A design review of a nanobody against methanethiol oxidase from Caenorhabditis japonica

The site on this target poses a mixed chemical problem. Tryptophan, phenylalanine, leucine and proline side chains offer greasy surface, while acidic residues and exposed loop backbone sit close by and call for polar partners. A binder has to cover the first without leaving the second unsatisfied. The binder here was a nanobody, a single antibody domain that reaches its target mostly through three loops, CDR1, CDR2 and CDR3. Every structure and every binding outcome below was computed; none was measured at the bench, and whether any of these designs really binds is unknown.

The target sequence, which may be one domain of the protein: MISTEWGSPNHIKEGFNPGHIAEKLYGNSVHIFDWEQKKHLQTIDLPMPQGALPLEVRYLHEPTSENAFVGCAFGSSIFRIHPDPQNPDKQTATLVAEIPSLKVTGWALPEMPALITDILISMDDRFLYVSCWLHGDIRQYDISDPAHPKLHSRVYVGGSV
The starting nanobody: QVQLQESGGGLVQAGGSLRLSCAASGIIFGLNVWAWYRQTPGKQRERIAIILTPGRAFYVDSVKGRFTISRDDAKNTMYLQMNSLIPEDTAVYYCNLSIKDRGVYRDFWGRGTQVTVSS

Here is the predicted structure of the unmutated complex.
Amino acid sequence: MISTEWGSPNHIKEGFNPGHIAEKLYGNSVHIFDWEQKKHLQTIDLPMPQGALPLEVRYLHEPTSENAFVGCAFGSSIFRIHPDPQNPDKQTATLVAEIPSLKVTGWALPEMPALITDILISMDDRFLYVSCWLHGDIRQYDISDPAHPKLHSRVYVGGSV
Amino acid sequence: QVQLQESGGGLVQAGGSLRLSCAASGIIFGLNVWAWYRQTPGKQRERIAIILTPGRAFYVDSVKGRFTISRDDAKNTMYLQMNSLIPEDTAVYYCNLSIKDRGVYRDFWGRGTQVTVSS
């Protein structure tokens, strides 16, 4: 099981413990657990700046697939988590999408990042949907080849949260 | 439940300064983004500054270089330092806190504070 420092799968009644958020807002690590054995297996440090603040992990629905995607909020990027070709019993992360900052009309520099807040995978494992909180759009990537997501469409839903 | 309370508004002469504060009551969970908005009568409320982290802030052109947004997470408080004020800055200023926590999206607003800049 893959977990981010932000989004542990084992919590949520109040959201998280009191000190959790401030110290993890700048994290760049993904942690792999065997939750049945309660055993930490691996830490993957994502390259910076693209790996800044991994928030959401989604697995492909196909049971035999060995692919997951991680959305990085402050890095505005998507990583694929998959078996390491050099070490098949370990996982590795590959950058597969990077959403450029945009000049927003009326806003001063620096350019505004996308700020990825959520990702979702379609039930047929064909599409990855990425919400960009500050840009105000949802991006749809064709992930029929999970190693090479292709931007398929964008829907502009507003310029704010 | 989070509630926001602005303070620091008032009347000031052109060229003067004000500092607005917005304090949040309650516990803030999740990814959170603070913003200042302002609204003049008959116009839509506009977002003028956003702060993601203490070092990552963004401004509209009309206030860049004059206004500084900051946040103090230990106090759950956001600030807007407003310098070199001009009459066009006259508006009601609103505090906004947006929270994303595990797919739950929540948006909180203060009641607003009036800023009036006289010539």
């Amino acid at each position: 099981m893959i977990s981010t420092e932000w989004g542990s799968p084992n919590h949520i009644k109040e959201g998280f413990n009191p000190g959790h958020i401030a110290e993890k807002l700048y994290g760049n690590s993904v942690h792999i657990f065997d939750w049945e054995q309660k055993k930490h297996l691996q830490t993957i440090d994502l390259p910076m700046p693209q790996g800044a603040l991994p928030l959401e992990v989604r697995y492909l629905h196909e049971p035999t697939s060995e692919n997951a995607f991680v959305g990085c909020a402050f890095g505005s990027s998507i990583f694929r988590i998959h078996p390491d070709p050099q070490n098949p019993d370990k996982q590795t992360a590959t950058l597969v999408a990077e959403i450029p900052s945009l000049k927003v009309t009326g806003w001063a520099l620096p350019e505004m990042p996308a700020l990825i807040t959520d990702i979702l995978i379609s039930m047929d494992d064909r599409f990855l949907y990425v919400s960009c909180w500050l840009h105000g759009d949802i991006r749809q990537y064709d992930i029929s080849d999970p190693a090479h997501p292709k931007l398929h469409s964008r829907v502009y839903v507003g310029g704010s949260v | 439940q989070v509630q926001l309370q602005e303070s620091g508004g008032g009347l000031v002469q052109a060229g003067g300064s004000l500092r607005l504060s917005c304090a949040a009551s309650g516990i803030i969970f999740g990814l959170n983004v603070w913003a200042w908005y302002r609204q003049t009568p008959g116009k839509q409320r506009e977002r003028i500054a956003i702060i993601l982290t203490p070092g990552r802030a963004f401004y509209v052109d009309s206030v860049k270089g004059r206004f500084t947004i900051s946040r103090d997470d230990a106090k759950n408080t956001m600030y807007l330092q407003m310098n070199s004020l001009i009459p066009e800055d006259t508006a009601v200023y609103y505090c906004n806190l947006s929270i994303k926590d595990r797919g739950v999206y929540r948006d909180f607003w203060g009641r607003g504070t009036q800023v009036t800049v006289s010539s």

Residues are numbered sequentially along each chain, not by an antibody scheme. In the starting model, CDR1 placed L31 against the target's W6, F74 and W133, and CDR2 placed L52 on F74 and L134. In CDR3, K100 lay against T117, D118 and W133. Each variant below was compared with the parent, meaning the best design up to that point.

The first variant carried F29W in CDR1 and G103F in CDR3. The interaction between the target and the F29W+G103F variant was predicted to suffer. F29 had rested on the target's E14 and G15, whereas G103 had no steady contact. The variant's pose was uncertain, so its new contacts are unknown; the extra bulk at both positions may have been hard to place. The parent stayed as it was.

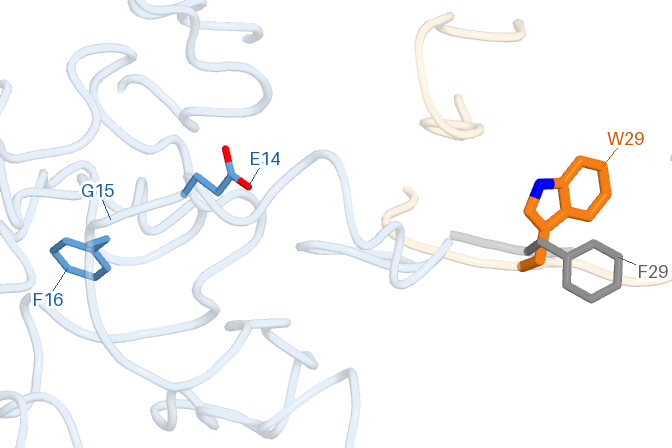
F29W beside the target's E14, G15 and F16, with the old side chain in gray, the new one in orange and the target in blue. The close-ups each come from a single predicted structure, whose polar contacts are dashed; the description keeps to bonds found in a majority of the models.

Next came G30Y in CDR1 with I99L in CDR3. Seemingly, the G30Y+I99L variant's predicted affinity for the target was lower than the parent's. G30 had only grazed the target's W6 and F16, and I99 had only grazed W133. I99L kept a greasy side chain of the same size, so the large ring at G30 is the likelier problem, though the pair was not separated. The parent was kept.

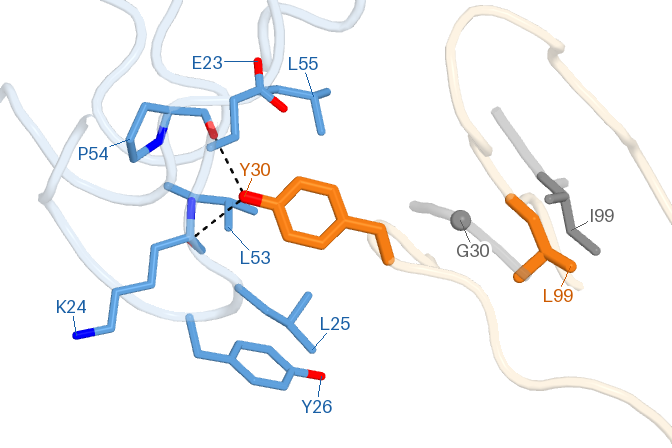
G30Y and I99L, with the target's E23, K24, L25, Y26, L53, P54 and L55.

G30Y was then combined with I28K, also in CDR1. For I28K+G30Y, the model expected binding to fall sharply. I28 had brushed the target's F16, and lysine put a charge where a greasy side chain had been, which probably suited that neighbor less well. With G30Y present too, the blame cannot be divided. The parent was unchanged.

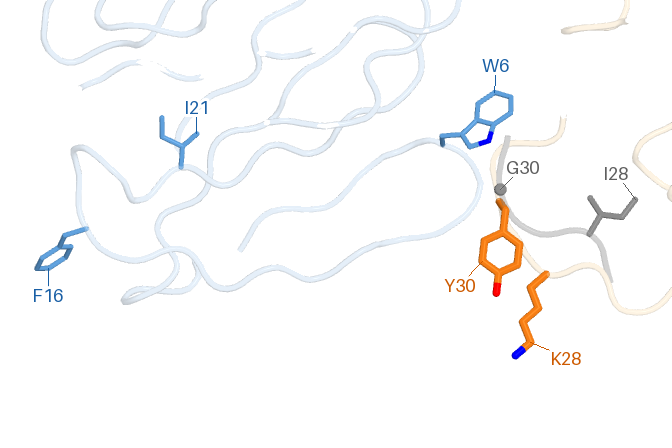
I28K and G30Y near the target's W6, F16 and I21.

The following variant paired L31Y in CDR1 with L52M in CDR2. The interaction between the target and the L31Y+L52M variant was predicted to suffer badly. Both leucines had been buried in greasy contacts, L31 on the target's W6, F74 and W133, and L52 on F74 and L134. Tyrosine is larger than leucine and methionine is differently shaped, so either may have fitted poorly. The parent remained.

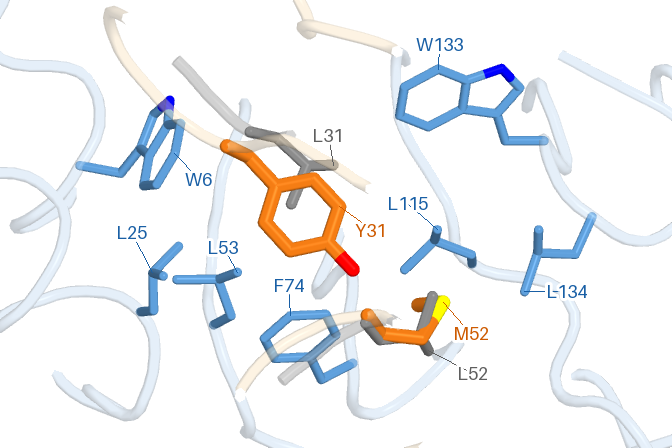
L31Y and L52M laid onto the earlier design's pose, with the target's W6, L25, L53, F74, L115, W133 and L134.

S98E and K100Y were made together in CDR3. Seemingly, the S98E+K100Y variant's predicted affinity for the target was far lower than the parent's. S98 had sat on the target's W133, and K100 on T117, D118 and W133. Glutamate is larger than serine and brings a negative charge to a region that already holds the target's E56 and D118, a plausible source of trouble. Which mutation did the damage was not settled here, and the parent stood.

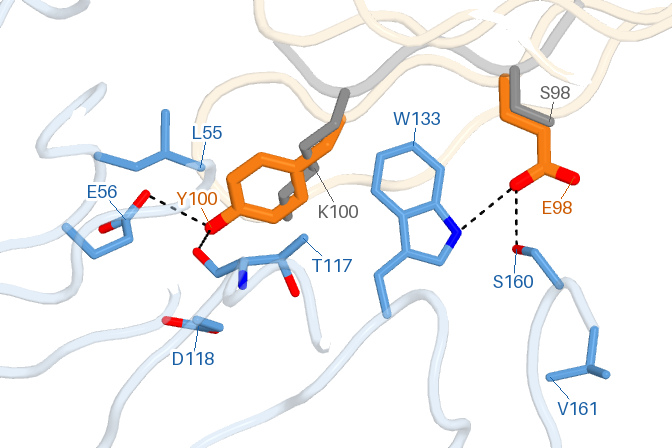
S98E and K100Y, with the target's L55, E56, T117, D118, W133, S160 and V161.

I50V in CDR2 was tried with D107S in CDR3. For I50V+D107S, the model expected binding to fall. I50 had packed against the target's W107, and valine is smaller, so it may have covered that ring less fully. D107 had no steady contact, which leaves its share unclear. The parent was retained.

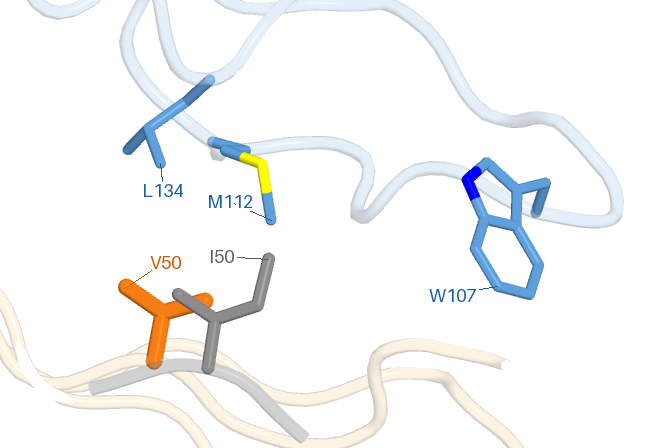
I50V beside the target's W107, M112 and L134.

F29R in CDR1 was joined with T53P in CDR2. The interaction between the target and the F29R+T53P variant was predicted to benefit. R29 gave up F29's contacts with the target's E14 and G15 and found no steady replacement. P53 kept the contacts T53 had made with Y26 and F74, while K100 no longer packed on W133. These contacts do not explain the gain, and the two mutations were not tested apart. This variant became the new parent.

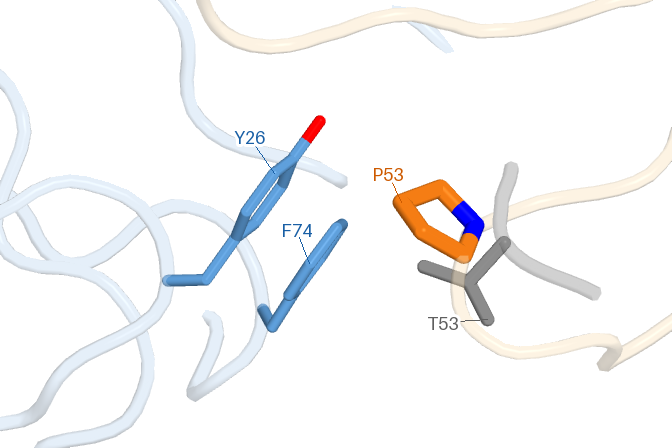
T53P against the target's Y26 and F74.

On that background, V33I in CDR1 was paired with D107L in CDR3. Seemingly, the V33I+D107L variant's predicted affinity for the target was far lower than the parent's. V33 had packed on the target's W133, and D107 had only skimmed V161. Isoleucine is slightly larger than valine, and leucine replaced a charge with a greasy group; either could have disturbed the fit. The parent was not replaced.

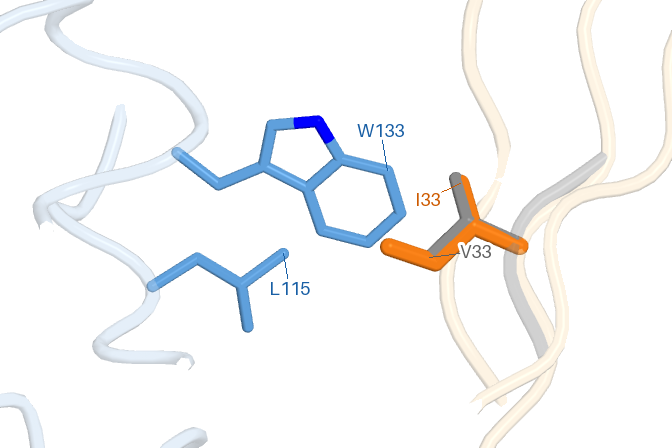
V33I laid onto the earlier design's pose, with the target's L115 and W133.

P54D in CDR2 was then combined with K100Y in CDR3. For P54D+K100Y, the model expected binding to rise strongly. K100 had formed a salt bridge with the target's E56 and a hydrogen bond to the backbone of T117. Y100 gave those up, but packed on L55, E56, T117, D118 and W133 and hydrogen-bonded to E56 and D118. A side chain both aromatic and polar plausibly suits this mixed patch. D54 newly touched F74, and R56 now hydrogen-bonded to F74's backbone, so the credit remains shared. This variant became the parent.

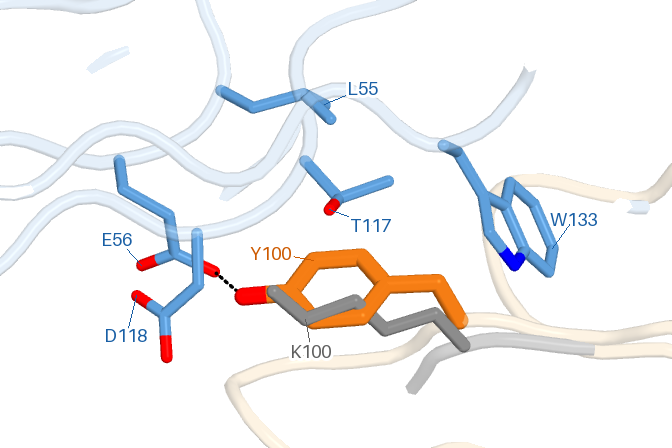
K100Y with the old binder laid onto the new pose, showing the target's L55, E56, T117, D118 and W133.

Y59M in CDR2 and S98I in CDR3 came next. The interaction between the target and the Y59M+S98I variant was predicted to suffer badly. Y59 had met the target's A108 through a hydrogen bond between the two backbones, which does not depend directly on the side chain. S98 had packed on W133, where the much larger isoleucine may have been too bulky. The parent held its place.

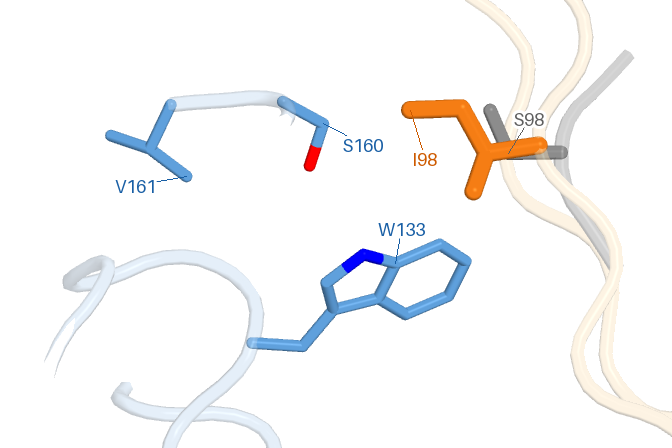
S98I near the target's W133, S160 and V161.

R56P in CDR2 was tested alongside Y100W in CDR3. Seemingly, the R56P+Y100W variant's predicted affinity for the target was far lower than the parent's. Proline cannot supply the hydrogen bond that R56's side chain had made to the backbone of the target's F74. Tryptophan keeps an aromatic ring but lacks the hydroxyl of Y100, which had hydrogen-bonded to E56 and D118. Either loss could matter, and the parent was kept.

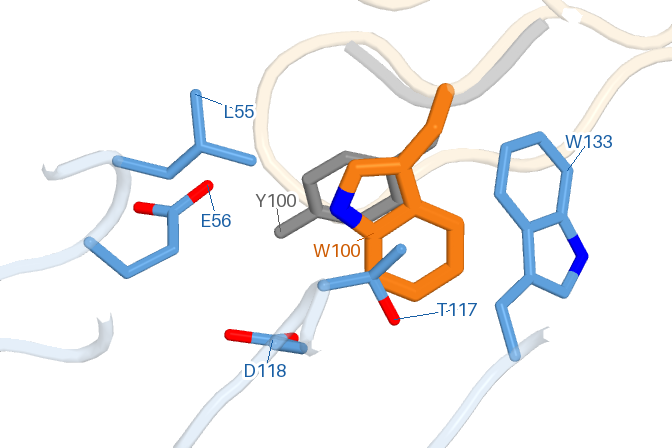
Y100W laid onto the earlier design's pose, with the target's L55, E56, T117, D118 and W133.

L31Y returned, this time with R102K in CDR3. For L31Y+R102K, the model expected binding to fall sharply. L31 now packed on the target's F74, L115 and W133, while R102 had only a glancing contact with E56. Because lysine preserves the positive charge, the larger, more polar tyrosine looks the likelier cause. The parent was unaltered.

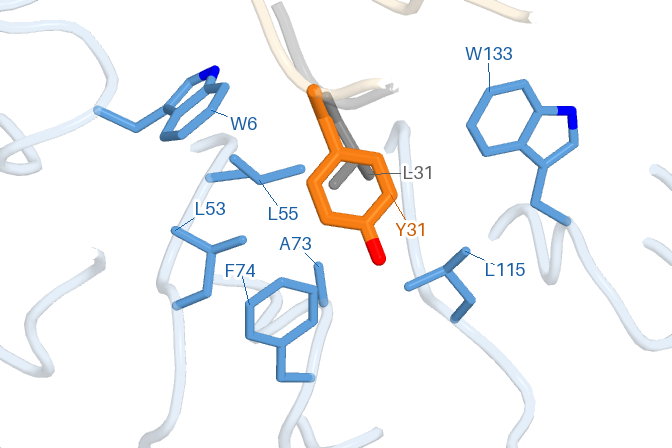
L31Y laid onto the earlier design's pose, with the target's W6, L53, L55, A73, F74, L115 and W133.

L31F and L52F replaced both leucines with phenylalanine. The interaction between the target and the L31F+L52F variant was predicted to suffer badly. Both positions stayed greasy, L31 having faced the target's F74, L115 and W133, and L52 having faced L134. Greasiness alone was therefore not enough; the larger, flat rings may not have fitted. The parent stayed.

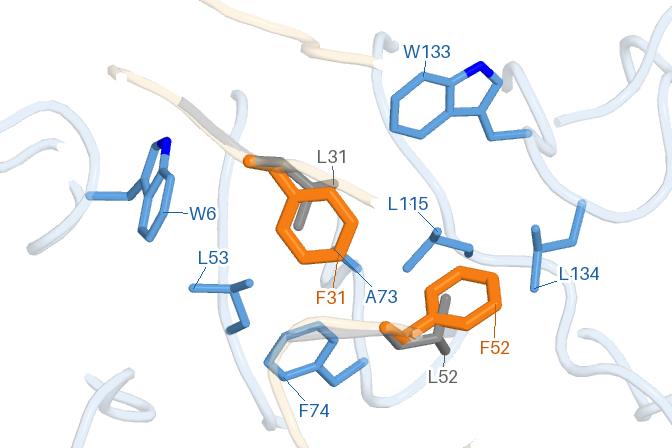
L31F and L52F laid onto the earlier design's pose, with the target's W6, L53, A73, F74, L115, W133 and L134.

N32Y in CDR1 was paired with Y59S in CDR2. Seemingly, the N32Y+Y59S variant's predicted affinity for the target was about the same as the parent's. Y32 merely grazed the target's L25, and S59 kept the backbone-to-backbone hydrogen bond with A108. Small contact changes elsewhere in CDR2 ran in both directions. The tyrosine side chain at position 59 thus seems dispensable, at least in this pairing. With no clear advantage, the variant was not carried forward.

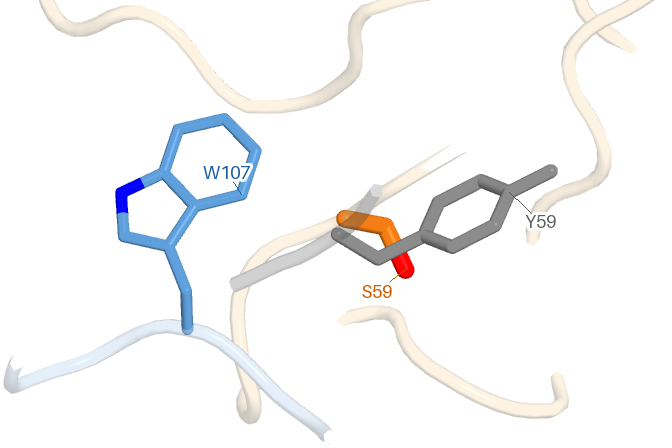
Y59S beside the target's W107.

I28V in CDR1 was combined with L52Y in CDR2. For I28V+L52Y, the model expected binding to fall sharply. I28 had only brushed the target's F16, and valine is a mild change, so suspicion falls on L52Y, which set a larger, partly polar ring where leucine had packed on L134. The parent was retained.

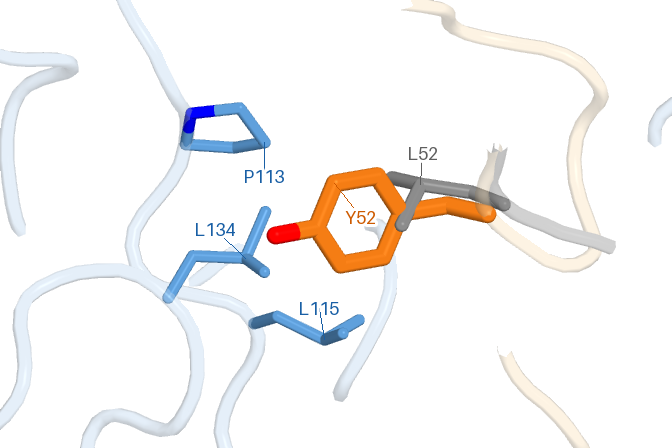
L52Y laid onto the earlier design's pose, with the target's P113, L115 and L134.

L52N and Y59F were both in CDR2. The interaction between the target and the L52N+Y59F variant was predicted to suffer badly. Asparagine is polar and would be a poor match for the target's greasy L134. Y59F is a small change at a position whose listed contact came from the backbone, so it is the less likely cause, though it was not tested alone. The parent was not displaced.

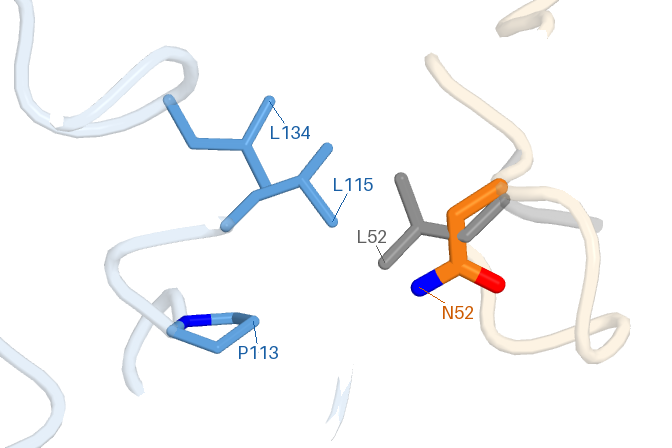
L52N laid onto the earlier design's pose, with the target's P113, L115 and L134.

The overall best was therefore the P54D+K100Y variant, built on F29R+T53P. Its predicted binding was far stronger than that of the starting nanobody, and its interface was modelled with confidence.

The final nanobody: QVQLQESGGGLVQAGGSLRLSCAASGIIRGLNVWAWYRQTPGKQRERIAIILPDGRAFYVDSVKGRFTISRDDAKNTMYLQMNSLIPEDTAVYYCNLSIYDRGVYRDFWGRGTQVTVSS

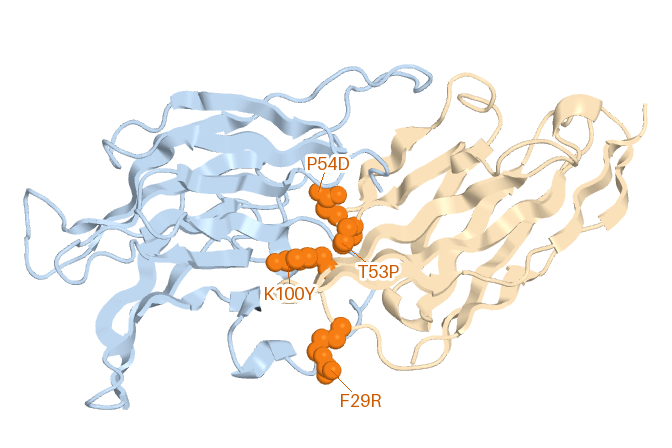
The whole final complex, with the target in pale blue, the binder in pale orange and the side chains that differ from the start as orange spheres.

Taken together, the predictions favor a binder that keeps compact, greasy side chains at its center. L31 lies on the target's F74, L115 and W133, and L52 on L134. Every variant that altered either leucine was predicted to do far worse, whether the newcomer was aromatic, polar or, at L52, methionine, though each carried a second mutation. V33 and I50 also look best left alone, on the weaker evidence of one paired test each.

At position 100, the predictions favor tyrosine, which can cover W133 and hydrogen-bond to E56 and D118. Its one poor showing came with S98E, on an earlier parent. Position 98 seems to want a small residue against W133, since glutamate and isoleucine both appeared in much weaker variants. R56 is worth keeping for its hydrogen bond to F74's backbone. At position 59, the backbone contact with A108 appears to matter more than the side chain.

R47, F58, D61 and K64 also make extensive contacts in the final model, with F58 covering W107 and the nearby prolines and the other three hydrogen-bonding to target loop backbone. None was varied, so keeping them is a cautious choice, not a tested one. R29, P53 and D54 belong to the best design, but their separate contributions remain unknown. The changes to avoid are bulk at G30 or S98, and any swap at L31 or L52 made only because the new side chain is also greasy.